# Designing a minibinder against a DUF3240 protein

How does a small protein grip a surface that mixes backbone polar groups, greasy side chains and negative charge? Each polar group it buries gives up water and needs a new partner, while the hydrocarbon next door needs a close fit. That is the problem posed by this site on a DUF3240 domain-containing protein from Pseudomonadota.

The target sequence: MADFPSNLVCLHLLCPALTEERVLDALLAVGEAGVFTSSPASGHGYGHGALSTQDQVSGRSDAAVVQVLVAHDQLDALLTRLQPELVRTGARYWATPVVRQGEFK

The starting minibinder, 82 residues long: SEDEDIIVKAYLREKTEDGKRVYDFIIGVSGKNMTEEEAKAEAEKHEDELEAKAKEFMKILGISEDVKLLPRIKVRKRKKKN

The two are predicted to dock like this:
Amino acid sequence: MADFPSNLVCLHLLCPALTEERVLDALLAVGEAGVFTSSPASGHGYGHGALSTQDQVSGRSDAAVVQVLVAHDQLDALLTRLQPELVRTGARYWATPVVRQGEFK
Amino acid sequence: SEDEDIIVKAYLREKTEDGKRVYDFIIGVSGKNMTEEEAKAEAEKHEDELEAKAKEFMKILGISEDVKLLPRIKVRKRKKKN
């Protein structure tokens, strides 16, 4: 077992699907962020008038969740850099600490 | 500085293909006045490093190492203030 303490946080961004590409593009432009991921998410009622009749019947989410690993001391700088790019997108965010990480071999 | 730096980053975008979960592996290149050809060359310089970082991130997220990564290069022009 190999693990160690971590100074990383995971920034989560929950956004309407229509704005996902804008979120990804903003993250590509910021030098502080490392690799990040995007996944479809379930979120009924997210966004203003975002669901079509077809989406409502299916019950599927029209949202995406983006996860970004970033050093804890770089989180504020990252958020500051993202603000002008993501204003009025409806994206929500929160950060969780990565207290420890490792791999069971 | 922002105006002089080339930024090369990558992300994984989850999607479903034929009922199976796969990931696009997108390498984004941002720089001023870059042609598409220049951006591809810059992305290739970093591809191995970025793939290794993506695989580490996949491990943290519990994504199987067997999941196929579909490489893509995305050119993004960074606007310059006048």

Every structure and outcome here comes from computation, and none from measurement. Each step mutates the parent, meaning the best binder so far.

## The binder's helix and first strand

Is the interaction likely to be reinforced by Lys53Glu, at a helix lysine that only grazes target Val35? Yes, likely reinforced, and the variant becomes the parent. The glutamate rests more fully against Val35. Its shorter, acidic side chain may suit this edge of the target's strand better.

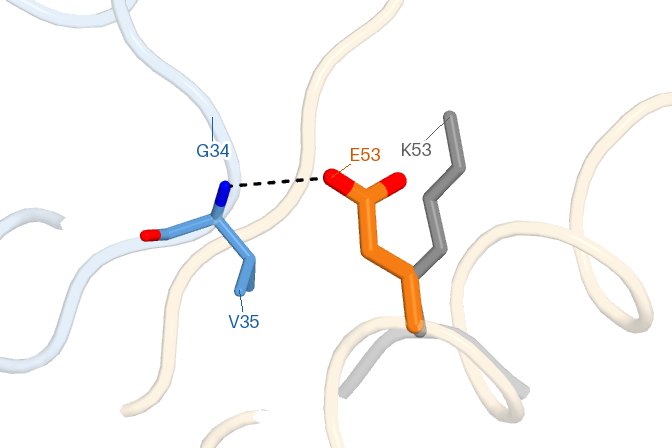
Lys53Glu beside target Gly34 and Val35, with the old side chain gray, the new one orange and the target's residues blue. Here and below, any dashes link polar atoms that lie close in one sampled model; some don't hold up in repeat predictions, and the text doesn't count them.

Binder Lys9, on the first strand, hydrogen-bonds to the backbone of target Val30 and Ala33, while binder Ile60 leans on target Leu69 and Gln101. With Lys9Ile and Ile60His, does the binder still hold on as well? No, its predicted hold is far weaker, and the parent stays. No reliable bound arrangement emerges. Isoleucine cannot make lysine's side-chain hydrogen bonds, and histidine brings polarity to a greasy contact, so either could be responsible.

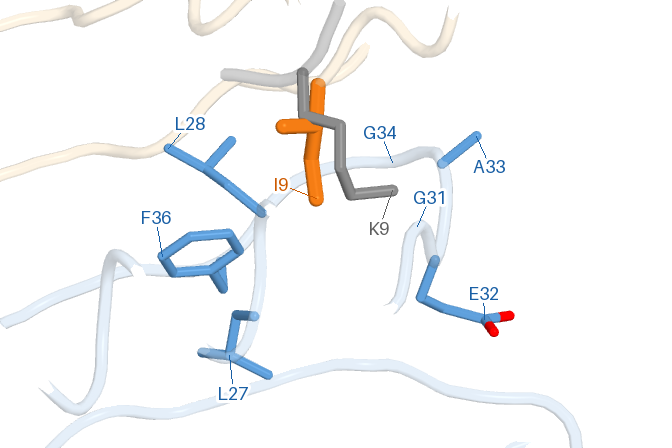
Lys9Ile near target Leu27, Leu28, Ala33 and Gly34.

Binder Ala10 brushes target Val35 and Phe36, and binder Leu61 lies against target Thr37 and Gln67. Does a variant with Ala10Arg and Leu61His bind less well than the parent? Yes, far less well in the prediction, so it is dropped. Its placement is uncertain. A bulky arginine may crowd the strands, or histidine may be a poor substitute for leucine.

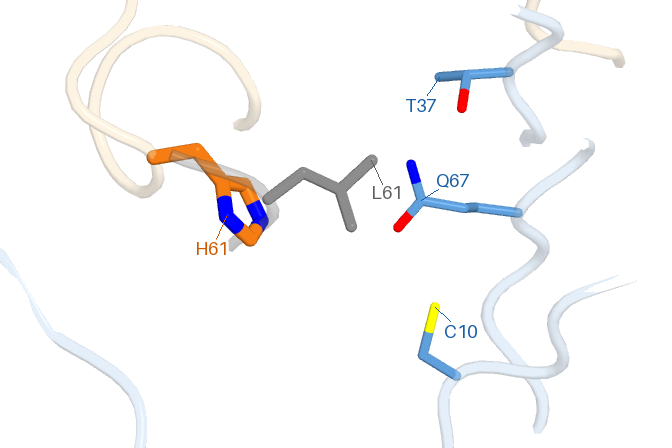
Leu61His, laid onto the parent's pose, with target Cys10, Thr37 and Gln67.

## The rim of the interface

What should we expect from Arg78Ile, at a loop arginine with no lasting target contact? Binding is likely improved, and the mutation is kept. The isoleucine has no regular partner at this stage either, and binder Arg76 loses its salt bridge to target Asp25 and its contact with Leu28. These contacts do not explain the gain.

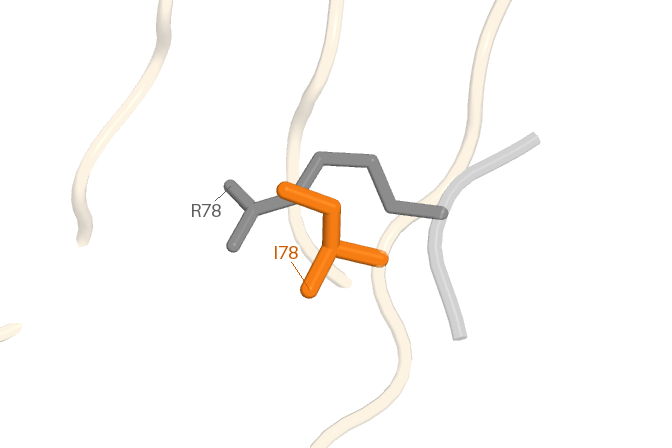
Arg78Ile, with no target residue close enough to draw.

Binder Glu53 sits against target Val35. Is Glu53Met likely to strengthen the interaction? No, it likely undermines it severely, and glutamate stays. Methionine only skims target Gly34 and Val35. Since glutamate outdoes both lysine and methionine, its carboxylate probably supplies something that a long, flexible chain alone cannot.

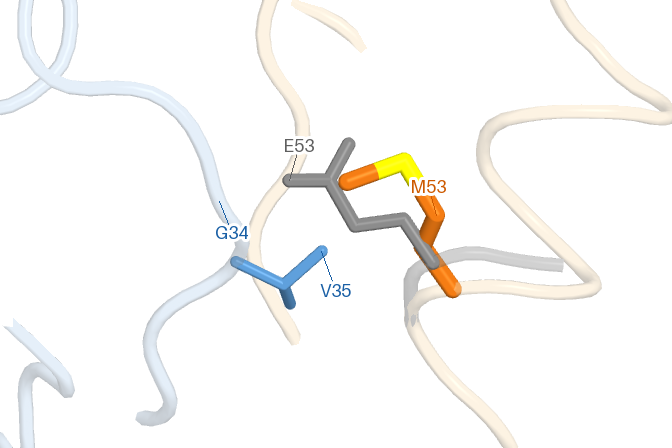
Glu53Met beside target Gly34 and Val35.

## The paired strands and their flanks

Binder Glu14 pairs backbone to backbone with target Ser38, hydrogen-bonds to Ser39 and touches Pro40. Binder Ser30 just reaches target Leu28 and Ala29. Is the hold as good after Glu14Thr and Ser30Phe? No, it is computed to be far poorer, and neither is kept. The model finds no convincing complex. Threonine may be too short to reach target Ser39, or phenylalanine too large for its space.

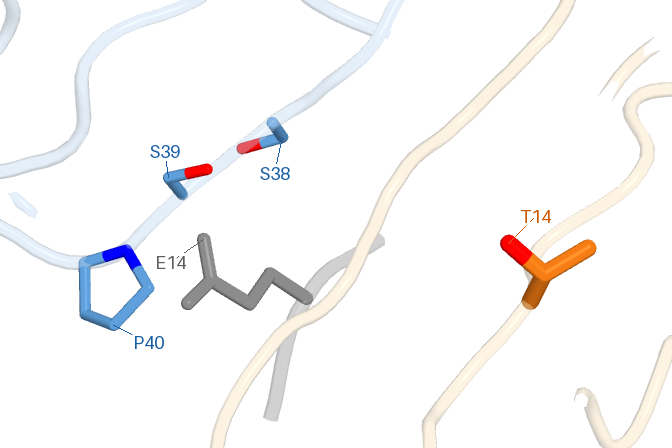
Glu14Thr, superimposed on the parent's pose, with target Ser38, Ser39 and Pro40.

Binder Tyr11 covers target Leu24, Leu28 and Phe36, while binder Arg76 touches target Asp25. Do Tyr11Leu and Arg76Ser weaken binding? Yes, predicted binding falls sharply, and the parent stands. The variant has no dependable position on the target. Losing a ring over a hydrophobic patch and losing a positive charge near an acid could both contribute.

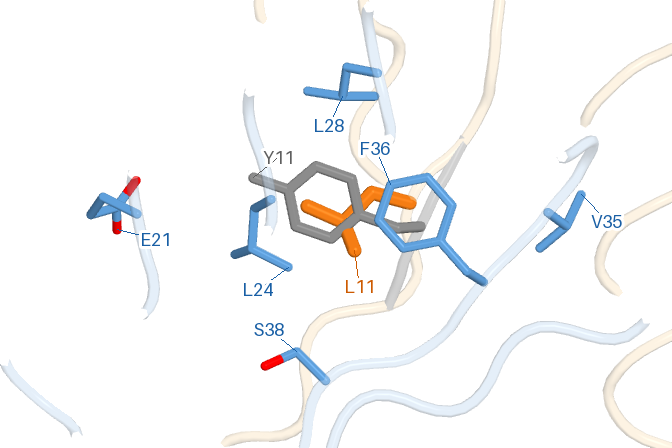
Tyr11Leu among target Glu21, Leu24, Leu28 and Phe36.

Binder Lys9 bonds to the backbone of target Val30 and Ala33, and binder Phe57 spreads across target Val35 to Thr37 and Gln67 to Leu69. What is the expected result of Lys9Asn with Phe57Arg? Binding likely improves, and both pass into the parent.

Asn9 hydrogen-bonds to the backbone of target Val30 and Gly34, and Arg57 to that of target Leu69. Elsewhere, binder Ala10 gains a backbone bond with target Phe36, and binder Arg76 regains its bridge to target Asp25. Directed polar bonds may more than repay the lost aromatic contact, though neither mutation can be credited alone.

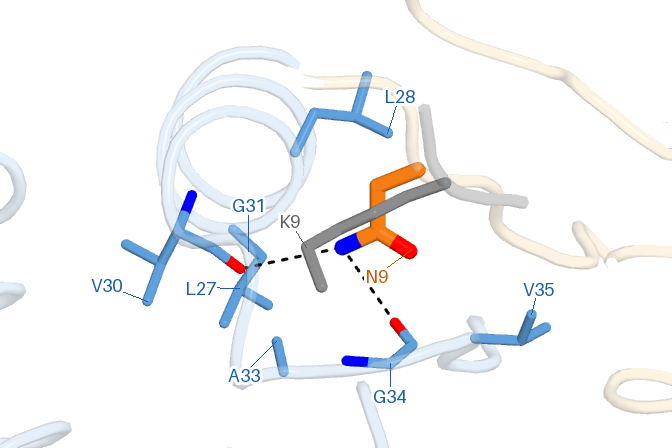
Lys9Asn with target Leu27, Leu28, Val30 and Gly34.

Is the interaction likely to be reinforced by Ile6Val, at a loop residue with no persistent target contact? No, it is likely left as is, and the parent is retained. Valine also stays clear of the target, which may be why one carbon fewer matters so little.

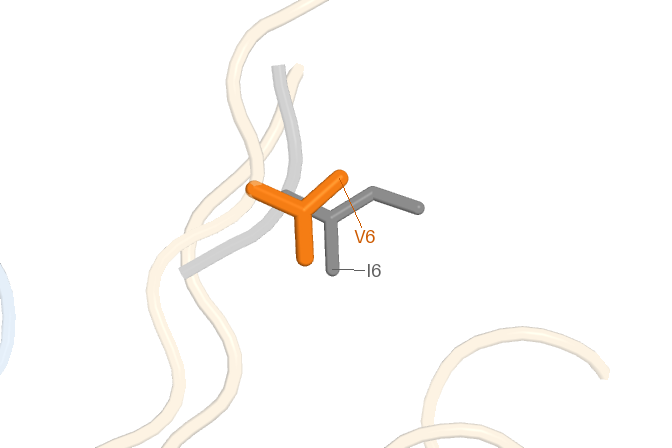
Ile6Val, with no target residue near enough to show.

Binder Ile7 touches target Ala29, and binder Asn9 bonds to the backbone of target Val30 and Gly34. Does a variant with Ile7Trp and Asn9Met hold on as before? No, the modelled hold is much weaker, and it is discarded. Its binding geometry is unresolved. Both hydrophobic replacements at binder position 9 fare badly, suggesting a need for hydrogen bonds, but each has a companion mutation, and here tryptophan's bulk could be the cause.

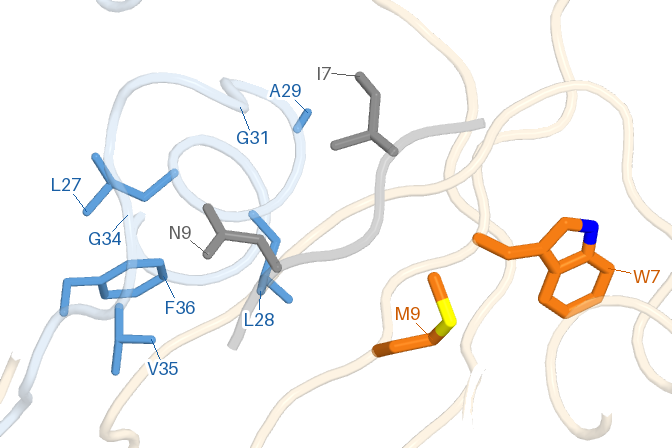
Asn9Met and Ile7Trp, laid onto the parent's pose, near target Leu28, Ala29, Gly31 and Gly34.

## The target's helix and the strand beside it

Binder Arg76, on the third strand, forms a salt bridge with target Asp25. Does the Arg76Lys variant bind less well? No, it is predicted to bind about as well, so the parent is unchanged. Lysine keeps the bridge, suggesting that either positive side chain can serve here.

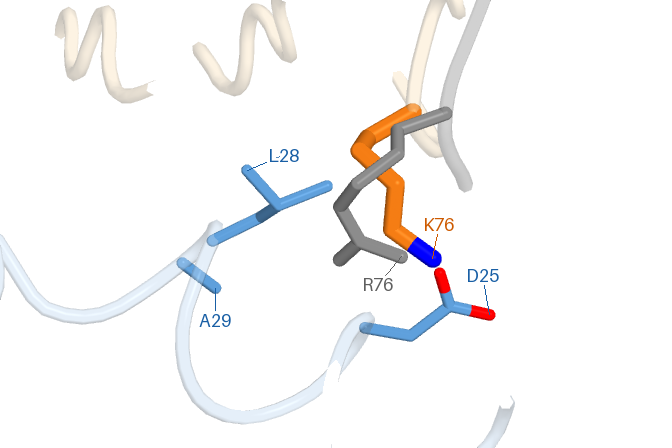
Arg76Lys near target Asp25, Leu28 and Ala29.

Binder Ala10 shares a backbone hydrogen bond with target Phe36, and binder Leu50 lightly touches target Val35. What should Ala10Glu with Leu50Ile do? Binding is likely impaired, and greatly, so both are left behind. No trustworthy complex results. As with arginine earlier, a large charged residue may not fit at binder position 10, although the change in the helix cannot be excluded.

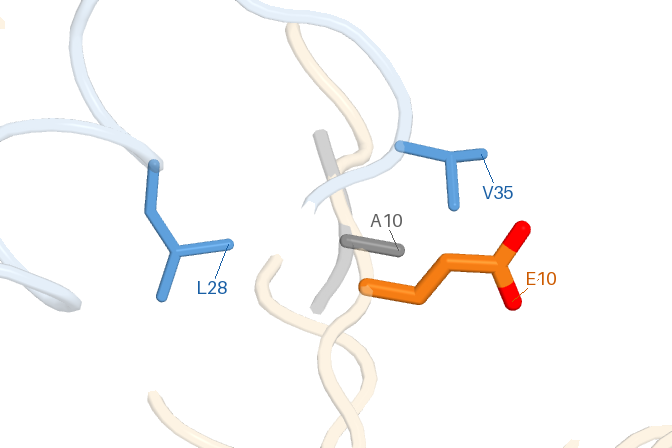
Ala10Glu with target Leu28 and Val35.

Is the interaction likely to gain from Tyr11Met, where the ring lies on target Leu24, Leu28 and Phe36? No, it likely suffers a large loss, and tyrosine stays. Methionine reaches the same residues, while a few contacts shift elsewhere, including binder Ile60 parting from target Leu69. A flexible chain probably fills this patch less well than a broad, rigid ring.

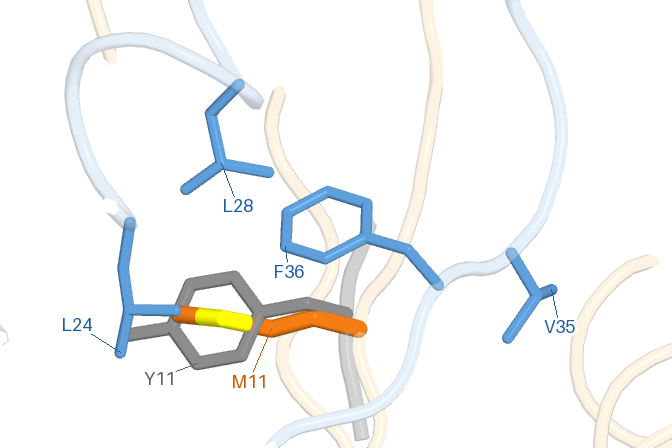
Tyr11Met against target Leu24, Leu28, Val35 and Phe36.

## The edge of the binder's helix

Binder Glu56 has no stable partner on the target. Does the Glu56Asn variant hold on as well as before? Yes, about as well by prediction, and the parent remains. Asparagine finds no partner either, so the negative charge seems dispensable.

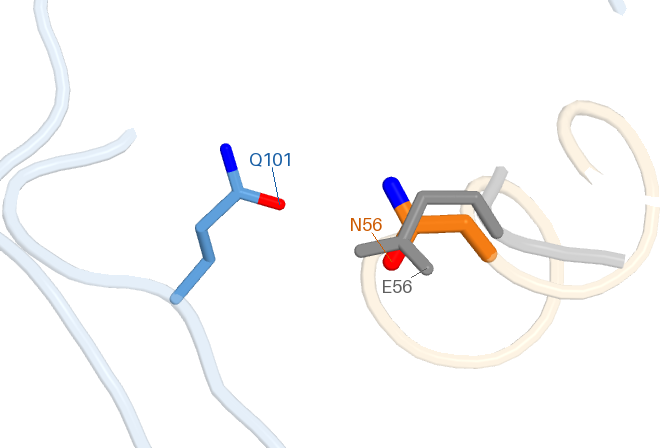
Glu56Asn near target Gln101.

Does reversing that same unpartnered charge, with Glu56Lys, weaken binding? No, computed binding is much the same, and the parent again remains. Lysine makes no sustained contact, though some contacts shift elsewhere. Acidic, neutral and basic residues fare alike, probably because this position lies outside the working interface.

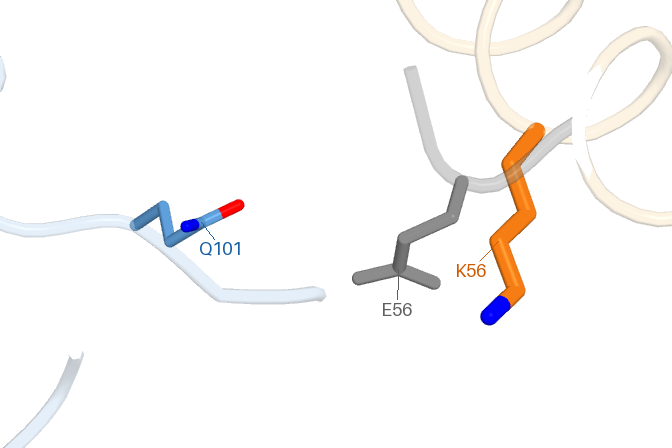
Glu56Lys near target Gln101.

## The leucines and acids of the target's helix

What do we expect from Tyr11Arg, which replaces the ring over target Leu24, Leu28 and Phe36? Binding is likely much impaired, and the mutation is rejected. The binder cannot be placed with confidence. Although target acids lie nearby, the patch itself is hydrophobic, and the result agrees with methionine's in suggesting a preference for the ring.

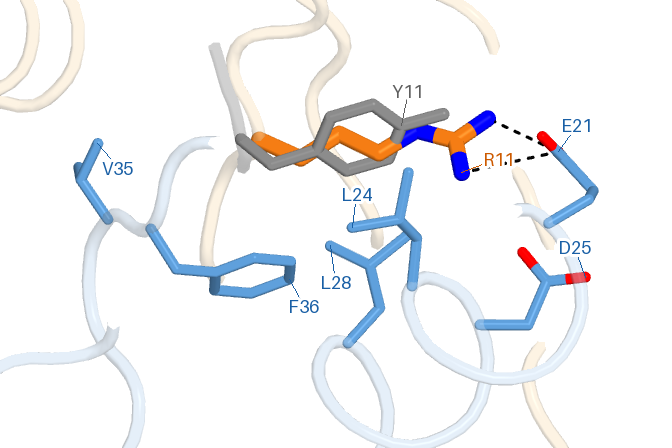
Tyr11Arg among target Glu21, Leu24, Asp25, Leu28 and Phe36.

Binder Arg13 forms a salt bridge with target Glu20, while binder Ile73 sits in a loop without a regular target contact. Are Arg13Lys and Ile73Pro likely to reinforce the interaction? Yes, it is likely reinforced, and both are carried forward. Lysine preserves the bridge and proline adds no contact, so the contacts leave the gain unexplained. Proline might stiffen the loop, but its effect is not isolated.

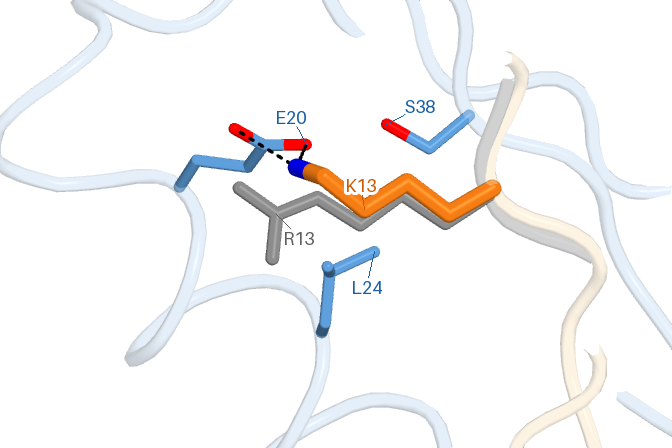
Arg13Lys with target Glu20, Leu24 and Ser38.

In this parent, binder Arg76 bridges to both target Glu21 and Asp25, and the binder's own Leu69, in a loop, has no lasting contact with the target. With Leu69Ile and Arg76Lys, does the binder hold on as well? Yes, and even better in the prediction, so both are kept.

Lysine retains both bridges, and isoleucine stays off the target. Binder Asn9 gains a bond to the backbone of target Leu27, and binder Ala10 pairs with target Gly34. Arg76Lys alone makes little difference in an earlier parent, so the gain may come from Leu69Ile, the combination or the changed background.

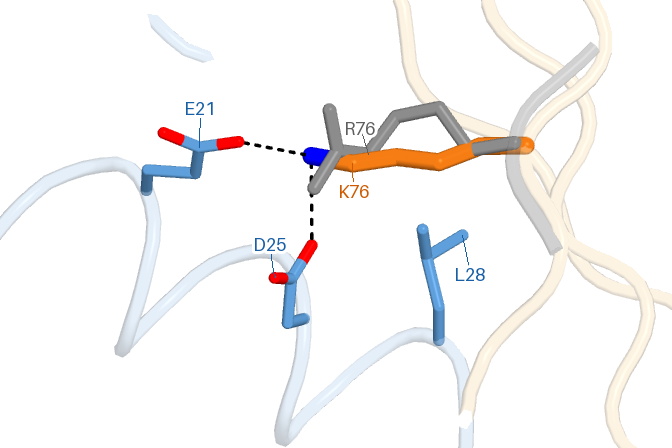
Arg76Lys with target Glu21, Asp25 and Leu28.

## The whole interface

That variant is the best overall, with a confidently modelled interface and far better predicted binding than the start. It carries Lys9Asn, Arg13Lys, Lys53Glu, Phe57Arg, Leu69Ile, Ile73Pro, Arg76Lys and Arg78Ile.

Its sequence: SEDEDIIVNAYLKEKTEDGKRVYDFIIGVSGKNMTEEEAKAEAEKHEDELEAEAKERMKILGISEDVKILPRPKVKKIKKKN

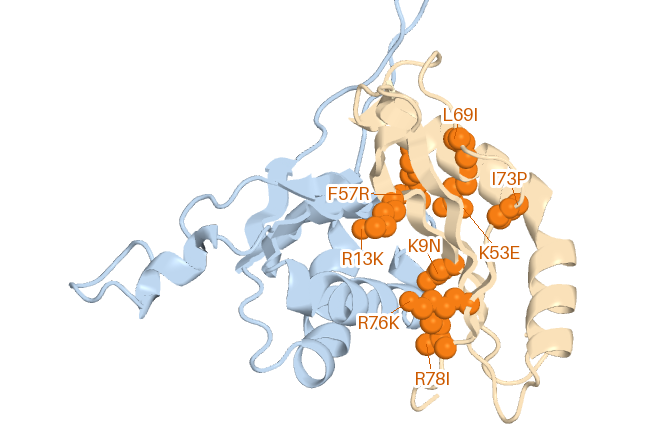
The final complex, with the target pale blue, the binder pale orange and the side chains that differ from the start as orange spheres.

So what does this target want? The predictions favor a paired strand, with binder Ala10, Leu12 and Glu14 bonding backbone to backbone along target Gly34, Phe36 and Ser38. On that binder strand, they favor a hydrogen-bond donor at position 9, probably a small residue at 10, and tyrosine at 11 to cover target Leu24, Leu28 and Phe36. Positive charges at binder positions 13 and 76 meet target Glu20, Glu21 and Asp25, and binder Ile78 ends up against target Asp25 and Leu28.

On the binder's helix, they favor Glu53, which in the final model hydrogen-bonds to the backbone of target Val35, along with Arg57 and the hydrophobic Ile60 and Leu61 around target Leu69. Binder positions 6 and 56 tolerate the changes tried.

The clearest things to avoid are giving up the binder's Tyr11 ring or Glu53 carboxylate. With less certainty, because the mutations come in pairs, the predictions also disfavor hydrophobic residues at binder position 9, large charged ones at 10, bulky rings at 7 or 30, short side chains at 14 or 76, and histidine at 60 or 61.